# Surface chemistry of a minibinder for hydrogenase maturation protease

The target is a bacterial hydrogenase maturation protease, one of a family of enzymes that trim hydrogenase precursors. The site poses a mixed chemical problem: greasy side chains lie close to acids, a base and exposed backbone. A binder must bury hydrophobic surface here without stranding polar groups. The structures are models, and every ranking below comes from computed interface predictions, not measured affinities.

Target sequence: MKNENRSTPLEPRILIAGLGNLLLMDDGVGVHAVLELQKDPPEGAMVAEVGTAVLNALDLLEWADKVLAIDAMQAGGEPGTVYAFCTEDVDQGGIKASLHELNLISALNFLKHKARPEIVIFGVEPTRIDYGLELTPAVAAALPELTAAARKQVRRWREK

Starting binder, a minibinder of 86 residues: MSIKELLKLAKGMSKEEIKEKLKEAAKEVKEEIESKEDGKEDLEFLDSVEEGGFGKISPEDYIRYLKIKEQINEEQIDALKELLSQ

In silico complex, binder last:
């Protein structure tokens, strides 16, 4: 068998992107989660606090084979509930996407000449979206589960 | 860097004080934008996009929207950092 891809990396390029507005309490949970992950970054992943800066992240999105986006997400659960969704779930309107998730998905549509990365979204049900830098107690309590799930997702991608 | 610096500046402050400083920062940024020749038009554009949704937005309008939103967010962060450093 010819070695057609001998120059191609065998490991996927993995991006963990924290989305959301840090200035709006629970809307910033994605940023808080990646700040936590950056204290001990998962091996084999780039961790980025994207926040609301989707255009500045386009190069990272083009680079990545796999993207884990972390964000606040209203899906009808109790505050602090952690969800795992694909982009099709958001596009189908079954989940109320935040504007930063829509910004991310829409920006990827402008990269038509490049293969789209696989995208998994981890969402956290917010308690409150209002001016403030802190997370509400229920959402803050979700951070350990959220970051552990993110690390597990990276391991899954690296083992395949 | 600006996010970690902001959170460090806010450490030890009450939630209420941070919220009031953030409201002040947001007001200052809005007033500064409104003082510029095209600033009110930019704010009205943001409102129209967010009210109408993203379903029929042109690529050009979507890029304009993203640029304005990111610039506002950066200016709010900078204003808040300045207020917290007083």
């Amino acid at each position: 068998m010819k070695n057609e891809n001998r120059s191609t990396p065998l490991e996927p390029r993995i991006l963990i992107a924290g989305l959301g507005n840090l200035l709006l309490m629970d809307d910033g949970v994605g940023v808080h989660a990646v700040l936590e992950l950056q204290k001990d970054p998962p091996e084999g992943a780039m961790v980025a606090e994207v926040g609301t800066a989707v255009l500045n992240a386009l190069d990272l999105l083009e680079w990545a084979d796999k993207v884990l986006a972390i964000d606040a997400m209203q899906a009808g659960g109790e505050p602090g509930t952690v969800y795992a969704f694909c982009t099709e779930d958001v596009d189908q309107g079954g989940i109320k996407a935040s504007l930063h998730e829509l910004n991310l998905i829409s920006a990827l549509n402008f990269l038509k000449h490049k293969a789209r990365p696989e995208i998994v979204i981890f969402g956290v049900e917010p308690t409150r979206i209002d001016y403030g830098l802190e997370l509400t107690p229920a959402v803050a309590a979700a951070l350990p589960e959220l970051t552990a799930a993110a690390r597990k997702q990276v391991r899954r991608w690296r083992e395949k | 860097m600006s996010i970690k610096e902001l959170l460090k500046l806010a450490k030890g402050m009450s939630k209420e004080e941070i919220k009031e400083k953030l409201k002040e920062a947001a007001k200052e940024v809005k007033e500064e934008i409104e003082s510029k020749e095209d600033g009110k038009e930019d704010l009205e554009f943001l409102d129209s996009v967010e009210e109408g949704g993203f379903g029929k937005i042109s690529p050009e309008d979507y890029i304009r929207y993203l640029k304005i939103k990111e610039q506002i967010n950066e200016e709010q962060i900078d204003a808040l950092k300045e207020l917290l450093s007083q």

On the target, L22, L23, V31, L35, L55, L99, F110 and L133 supply much of the hydrophobic surface. E49, D130 and E134 are acidic, R128 is basic, and N21, T52, N56 and N103 offer polar side chains. The starting binder meets this surface mainly through helices 1, 2 and 4. Each mutant below is compared with the reference, the best design so far.

## L22I and E70Q

Engineered into the reference, the L22I and E70Q changes are predicted to tighten binding to the target. Binder residue 22, on helix 2, exchanges contact with target L23 for L133 while keeping Y131 and G132. On helix 4, E70 only rests against A53; Q70 keeps that contact and adds a hydrogen bond to N56. A neutral amide probably suits this polar spot, though the two changes are not separated. Both carry forward.

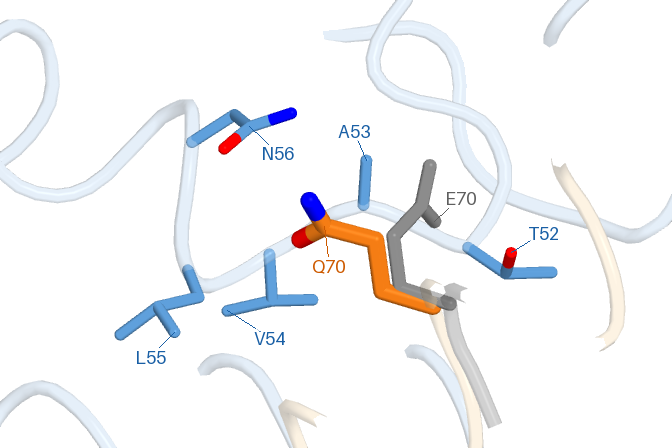
Close-up of E70Q, with the old side chain in gray, the new one in orange and target residues T52, A53, V54, L55 and N56 in blue. Only one of the repeated predictions is pictured each time, with dashes for its possible hydrogen bonds; the text counts only contacts that most of the models share.

## Q70S

In the Q70S mutant, predicted recognition of the target is intact, about level with the reference. S70 still touches A53 but loses the hydrogen bond to N56, as might be expected of a shorter side chain. Elsewhere, binder Y62 gains contacts with L99 and L102 while helix 1 loses some of its own, so the bond to N56 is not clearly essential. The reference keeps Q70.

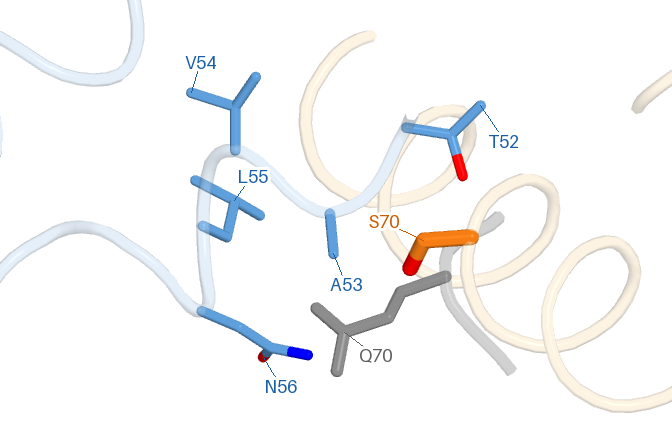
Close-up of Q70S beside target residues T52, A53, V54, L55 and N56.

## M1S

Against the reference, the M1S mutant wins on predicted affinity. M1, in the loop before helix 1, lies near target E49 without making a real contact; S1 forms a hydrogen bond to it. A small polar side chain plausibly suits this acid better than a greasy one. Y62 also gains a hydrogen bond to the backbone of L102. As the only change, M1S earns the credit, and S1 joins the reference.

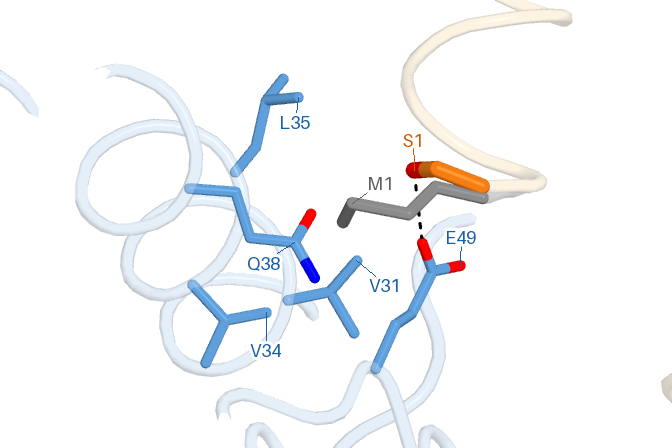
Close-up of M1S near target residues V31, V34, L35, Q38 and E49.

## K15A, I22L, Y65D and E74M

Flag on K15A, I22L, Y65D and E74M: a large loss of predicted affinity. In the reference, K15 lies against target E134, I22 against Y131, G132 and L133, and E74 hydrogen-bonds to N56, while Y65 has only a marginal contact with L99. The mutant's modelled placement is too uncertain to show what replaces these contacts, so the loss cannot be assigned to any one change. The reference stands.

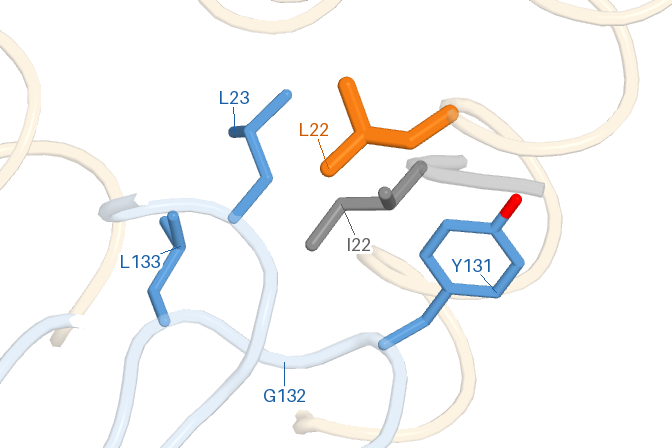
Close-up of I22L, with the mutant laid onto the earlier design's pose, near target residues L23, Y131, G132 and L133.

## K15F and I22L

Owing to K15F and I22L, the modelled complex weakens severely. On helix 2, F15 leaves target E134 for M25, while L22 keeps all the contacts of I22 and adds L23. Replacing a positive charge beside an acid with an aromatic ring may contribute, but the contacts do not explain so large a drop. Neither change is kept.

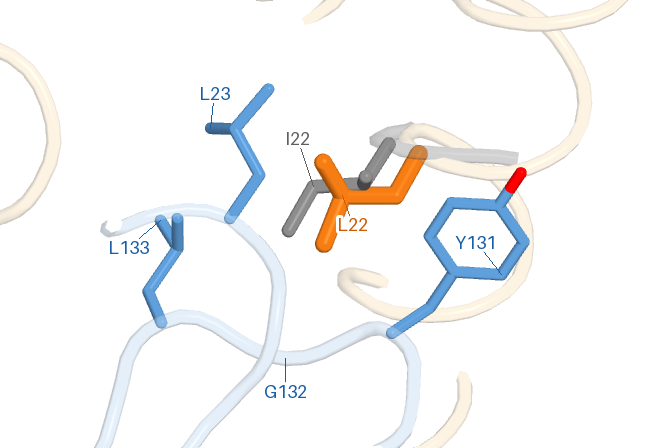
Close-up of I22L near target residues L23, Y131, G132 and L133.

## L66F and I77R

Assuming the binder acquires L66F and I77R, the complex is expected to be less stable. Both positions are on helix 4. F66 gives up target L55 for L99 and keeps N103; R77 keeps L23 but loses L22. A charged side chain is probably a poor match for these two leucines. Helix 1 also suffers, as the backbone of S2 loses its hydrogen bond to E49 and I3 loses H32 and L35. The reference is unchanged.

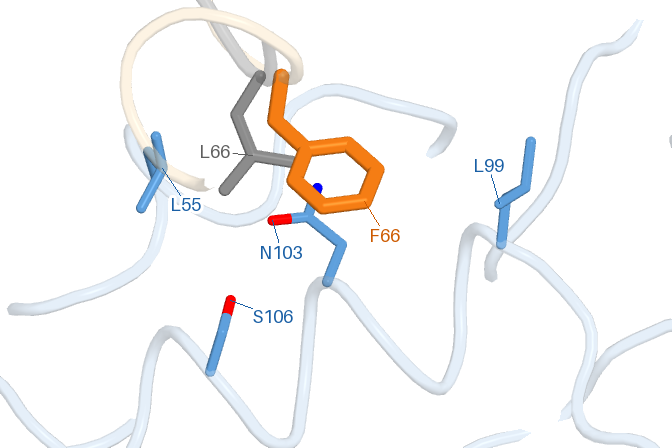
Close-up of L66F near target residues L55, L99, N103 and S106.

## I33Y, S35K, L66M and N73V

Engineered into the reference, the I33Y, S35K, L66M and N73V changes together are predicted to tighten binding. Positions 33 and 35, on helix 2, have no steady target contact before or after. On helix 4, M66 trades N103 for V54 while holding L55, and V73 swaps hydrogen bonds to N21 and T52 for nonpolar contact with both. That contact may offset the lost bonds, but nothing here isolates one change. All four enter the reference.

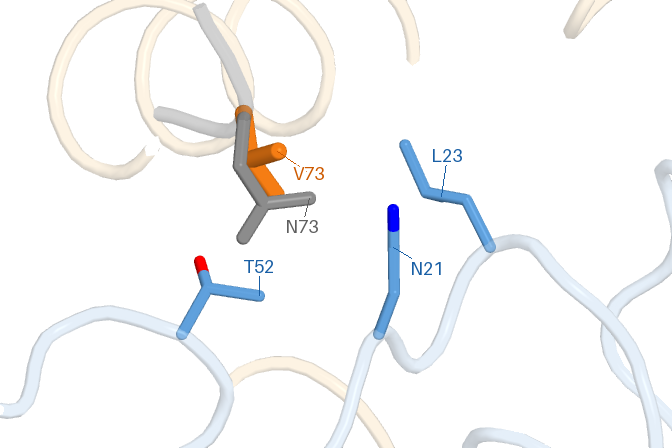
Close-up of N73V near target residues N21, L23 and T52.

## K19R, E34A, E60D and I72V

In the K19R, E34A, E60D and I72V mutant, predicted recognition is intact. On helix 2, K19 forms a salt bridge with target D130; R19 pairs with E134 instead and hydrogen-bonds to the backbone of Y131. Both lie close to R128, which has the same charge. On helix 4, D60 loses the contact E60 has with F110, while positions 34 and 72 touch nothing steadily. Retaining a positive charge at 19 probably helps preserve the balance. The reference stays as it was.

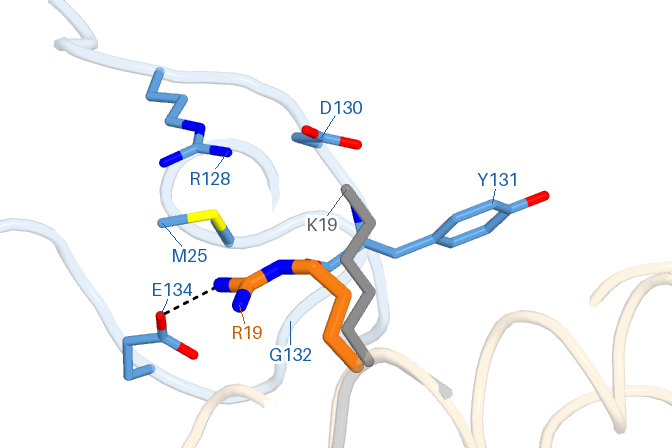
Close-up of K19R near target residues M25, R128, D130, Y131, G132 and E134.

## A26V and D61E

Against the reference, the A26V and D61E mutant ties on predicted affinity. On helix 2, A26 makes only slight contact with target Y131, and the larger V26 rests firmly against it. Position 61, on helix 4, has no steady contact in either form. The added contact brings no clear gain, and neither change is adopted.

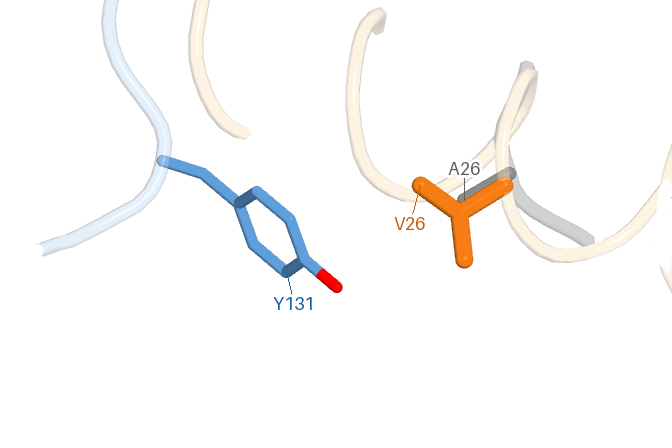
Close-up of A26V beside target residue Y131.

## P59G and I77L

Flag on P59G and I77L: a probable loss of predicted affinity. At the start of helix 4, P59 lies against target F110, and G59, with no side chain, does not. Further along, L77 holds L23 but loses L22. The backbone hydrogen bonds from S2 and I3 to E49 also disappear. Lost hydrophobic contact is a plausible cause, though the two changes remain entangled. The reference keeps P59 and I77.

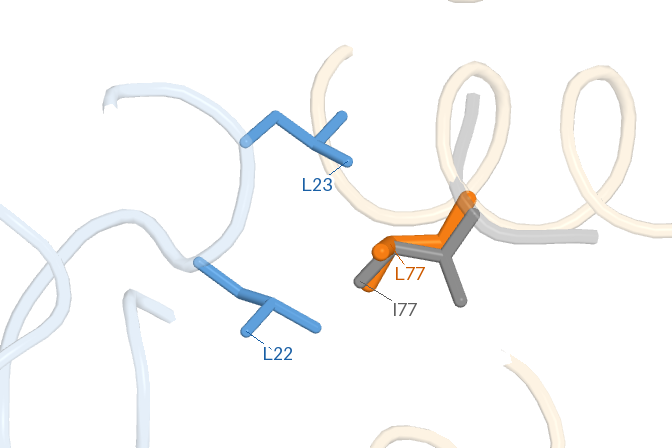
Close-up of I77L near target residues L22 and L23.

## K67A

Owing to K67A, the modelled complex stays about as strong as before. On helix 4, K67 lies along target L55, whereas A67 hardly reaches it. With no other change present, this suggests that the lysine's contact is dispensable. K67 nevertheless remains in the reference.

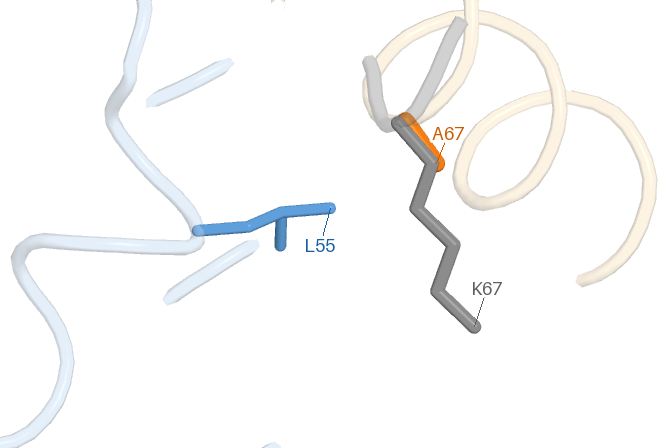
Close-up of K67A beside target residue L55.

## Q70H and I77L

Assuming the binder acquires Q70H and I77L, the complex is expected to be less stable. H70 keeps A53 and the hydrogen bond to N56, and exchanges a bond to the backbone of L55 for one to T52. L77 again loses L22 while holding L23. Helix 1 loses the S2 backbone bond to E49 and the contacts of I3 with H32 and L35. Since position 70 stays well bonded, I77L is the likelier weak point, but this is not isolated. Neither change is retained.

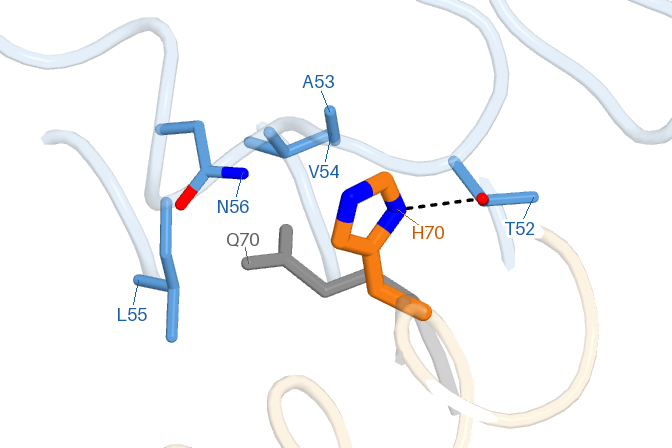
Close-up of Q70H near target residues T52, A53, V54, L55 and N56.

## S2H, A10V, K19F and I57T

Engineered into the reference, the S2H, A10V, K19F and I57T changes are predicted to preserve binding. In helix 1, H2 keeps the backbone hydrogen bond to E49, and V10 gains contact with L133. F19 loses the salt bridge to D130 but still lies against Y131, and it no longer places a positive charge near R128. The loop residue T57 loses a marginal contact with N103. Aromatic contact may compensate for the lost charge pair, although A10V could also help. The reference does not change.

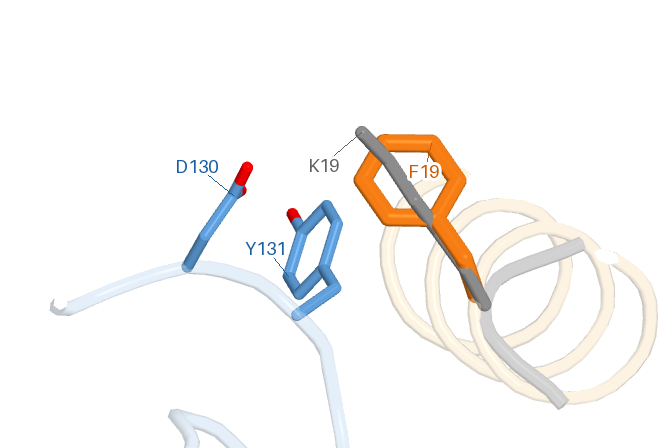
Close-up of K19F near target residues D130 and Y131.

## I22V, I63V, K67I and L80A

In the I22V, I63V, K67I and L80A mutant, predicted recognition of the target is poorer. V22 gives up G132 for L23, V63 loses A107 and F110, I67 scarcely meets L55, and A80 loses its slight contact with L133. Shortening three hydrophobic side chains probably leaves less surface buried, but their separate effects are unknown. The reference retains all four original residues.

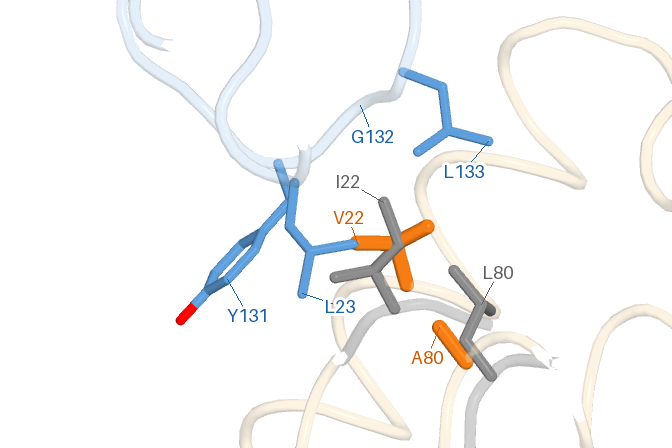
Close-up of I22V and L80A near target residues L23, Y131, G132 and L133.

## I3F, I22W, F54Y and I77F

Against the reference, the I3F, I22W, F54Y and I77F mutant loses heavily on predicted affinity. In the reference, I3 meets L22, V31, H32, L35 and E49, I22 meets Y131, G132 and L133, F54 meets L99, and I77 meets L22 and L23. The mutant settles into no reliable modelled position, so its new contacts cannot be read. Added aromatic bulk at three isoleucine positions may be hard to accommodate. The reference remains.

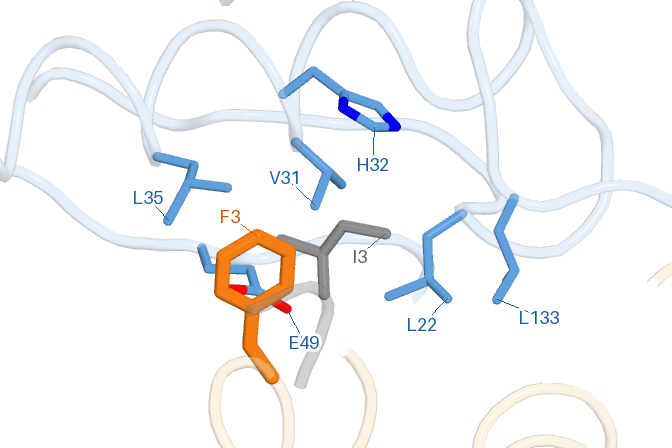
Close-up of I3F, with the mutant laid onto the earlier design's pose, near target residues L22, V31, H32, L35, E49 and L133.

## K4M, K19Y, F54W and I77W

Flag on K4M, K19Y, F54W and I77W: a large loss of predicted affinity. M4 keeps L35, W54 adds N103 to L99, and W77 keeps L22 and L23. Y19 touches D130 and Y131 without the salt bridge. The altered side chains therefore do not explain the result. The backbone hydrogen bonds from S2 and I3 to E49 vanish, which may be part of it. None of the four is kept.

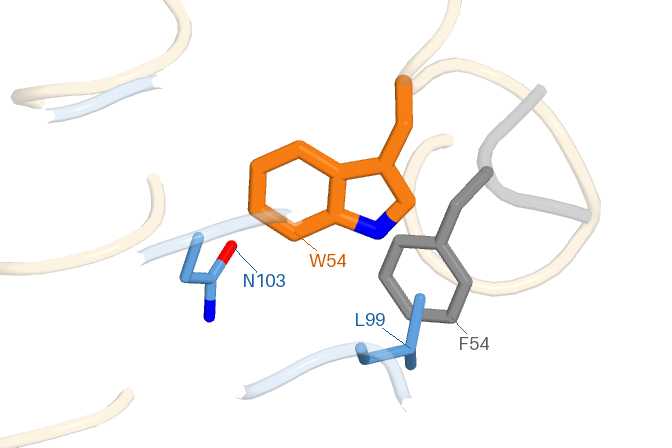
Close-up of F54W near target residues L99 and N103.

## S1H, I3Y, L7V and F54I

Owing to S1H, I3Y, L7V and F54I, the modelled complex weakens. H1 loses the hydrogen bond to E49, and Y3 retains H32 and L35 but loses L22, V31 and its backbone bond to E49. V7 has no steady contact, and I54 leaves L99 for K96 and L102. The larger, more polar tyrosine probably suits the hydrophobic pocket around I3 less well, but the four effects cannot be separated. The reference is retained.

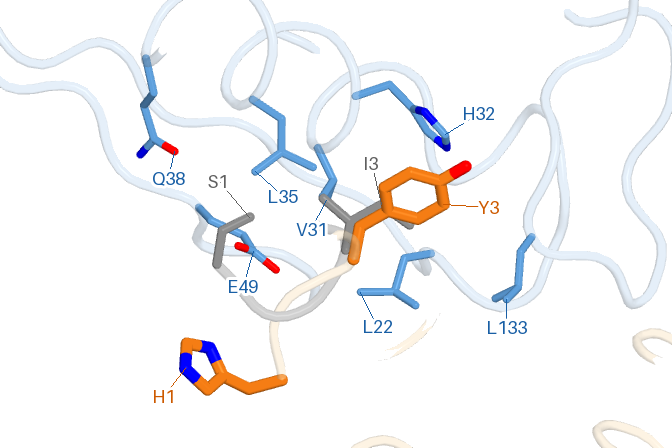
Close-up of I3Y and S1H near target residues L22, V31, H32, L35, Q38, E49 and L133.

## F54Y

Assuming the binder acquires F54Y, the complex is expected to be about as stable as before. In its loop, Y54 keeps the contact with target L99 and adds L102. The extra hydroxyl appears to be tolerated without bringing a clear benefit. F54 stays.

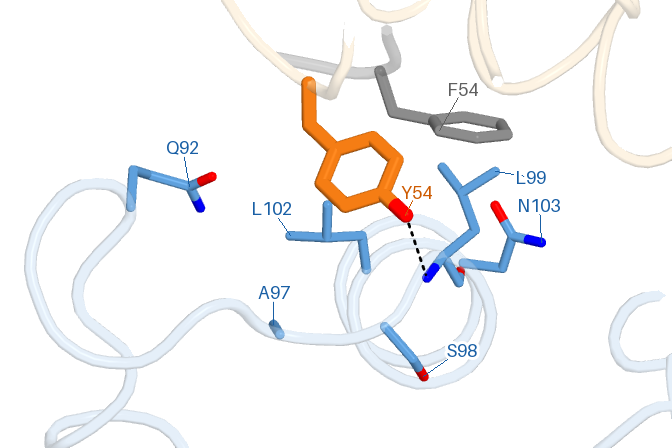
Close-up of F54Y near target residues Q92, A97, S98, L99, L102 and N103.

## The resulting design and what the target favors

The best design is therefore the reference formed by I33Y, S35K, L66M and N73V on top of L22I, E70Q and M1S. It is predicted to bind far better than the starting binder.

Final binder: SSIKELLKLAKGMSKEEIKEKIKEAAKEVKEEYEKKEDGKEDLEFLDSVEEGGFGKISPEDYIRYMKIKQQIVEEQIDALKELLSQ

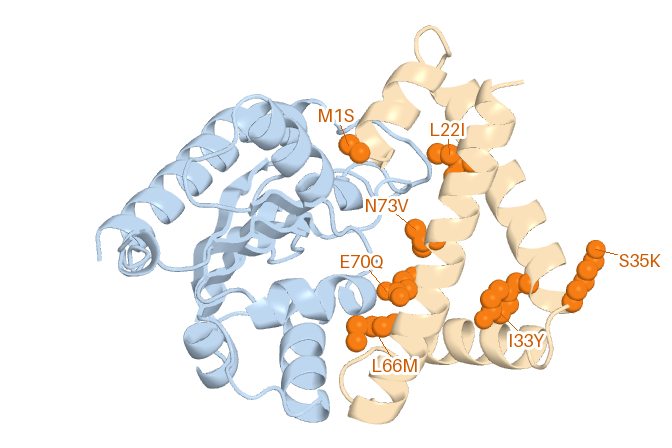
The whole final complex, with the target in pale blue, the binder in pale orange and the side chains that differ from the start as orange spheres.

The predictions favor anchoring helix 1 at target E49. A small polar residue at position 1 is the best-supported choice, since M1S improves the design alone. Position 3 appears to want isoleucine among L22, V31, H32 and L35; phenylalanine and tyrosine occur there only in weaker combinations. Every mutant modelled without the S2 backbone bond to E49 is also predicted to be weaker, although that bond may be a symptom rather than a cause.

On helix 2, isoleucine at 22 is favored against Y131, G132 and L133, with leucine, valine and tryptophan all found in weaker combinations. Position 19 is more forgiving: lysine, arginine and phenylalanine rank alike, and only tyrosine appears in a poor set. Position 15 calls for caution, because both replacements of its lysine accompany severe losses, each alongside I22L.

On helix 4, position 77 favors isoleucine against L22 and L23. Arginine, leucine, phenylalanine and tryptophan all accompany losses there, though never alone. Glutamine at 70 suits the polar edge near N56, yet serine ranks about the same. Methionine at 66 and valine at 73 belong to a successful set without individual proof. Position 67 tolerates alanine, and in the nearby loop position 54 tolerates phenylalanine or tyrosine against L99.

The predictions thus advise against placing charge beside L22 and L23, crowding the isoleucine positions with aromatic rings, or trimming several hydrophobic contacts at once.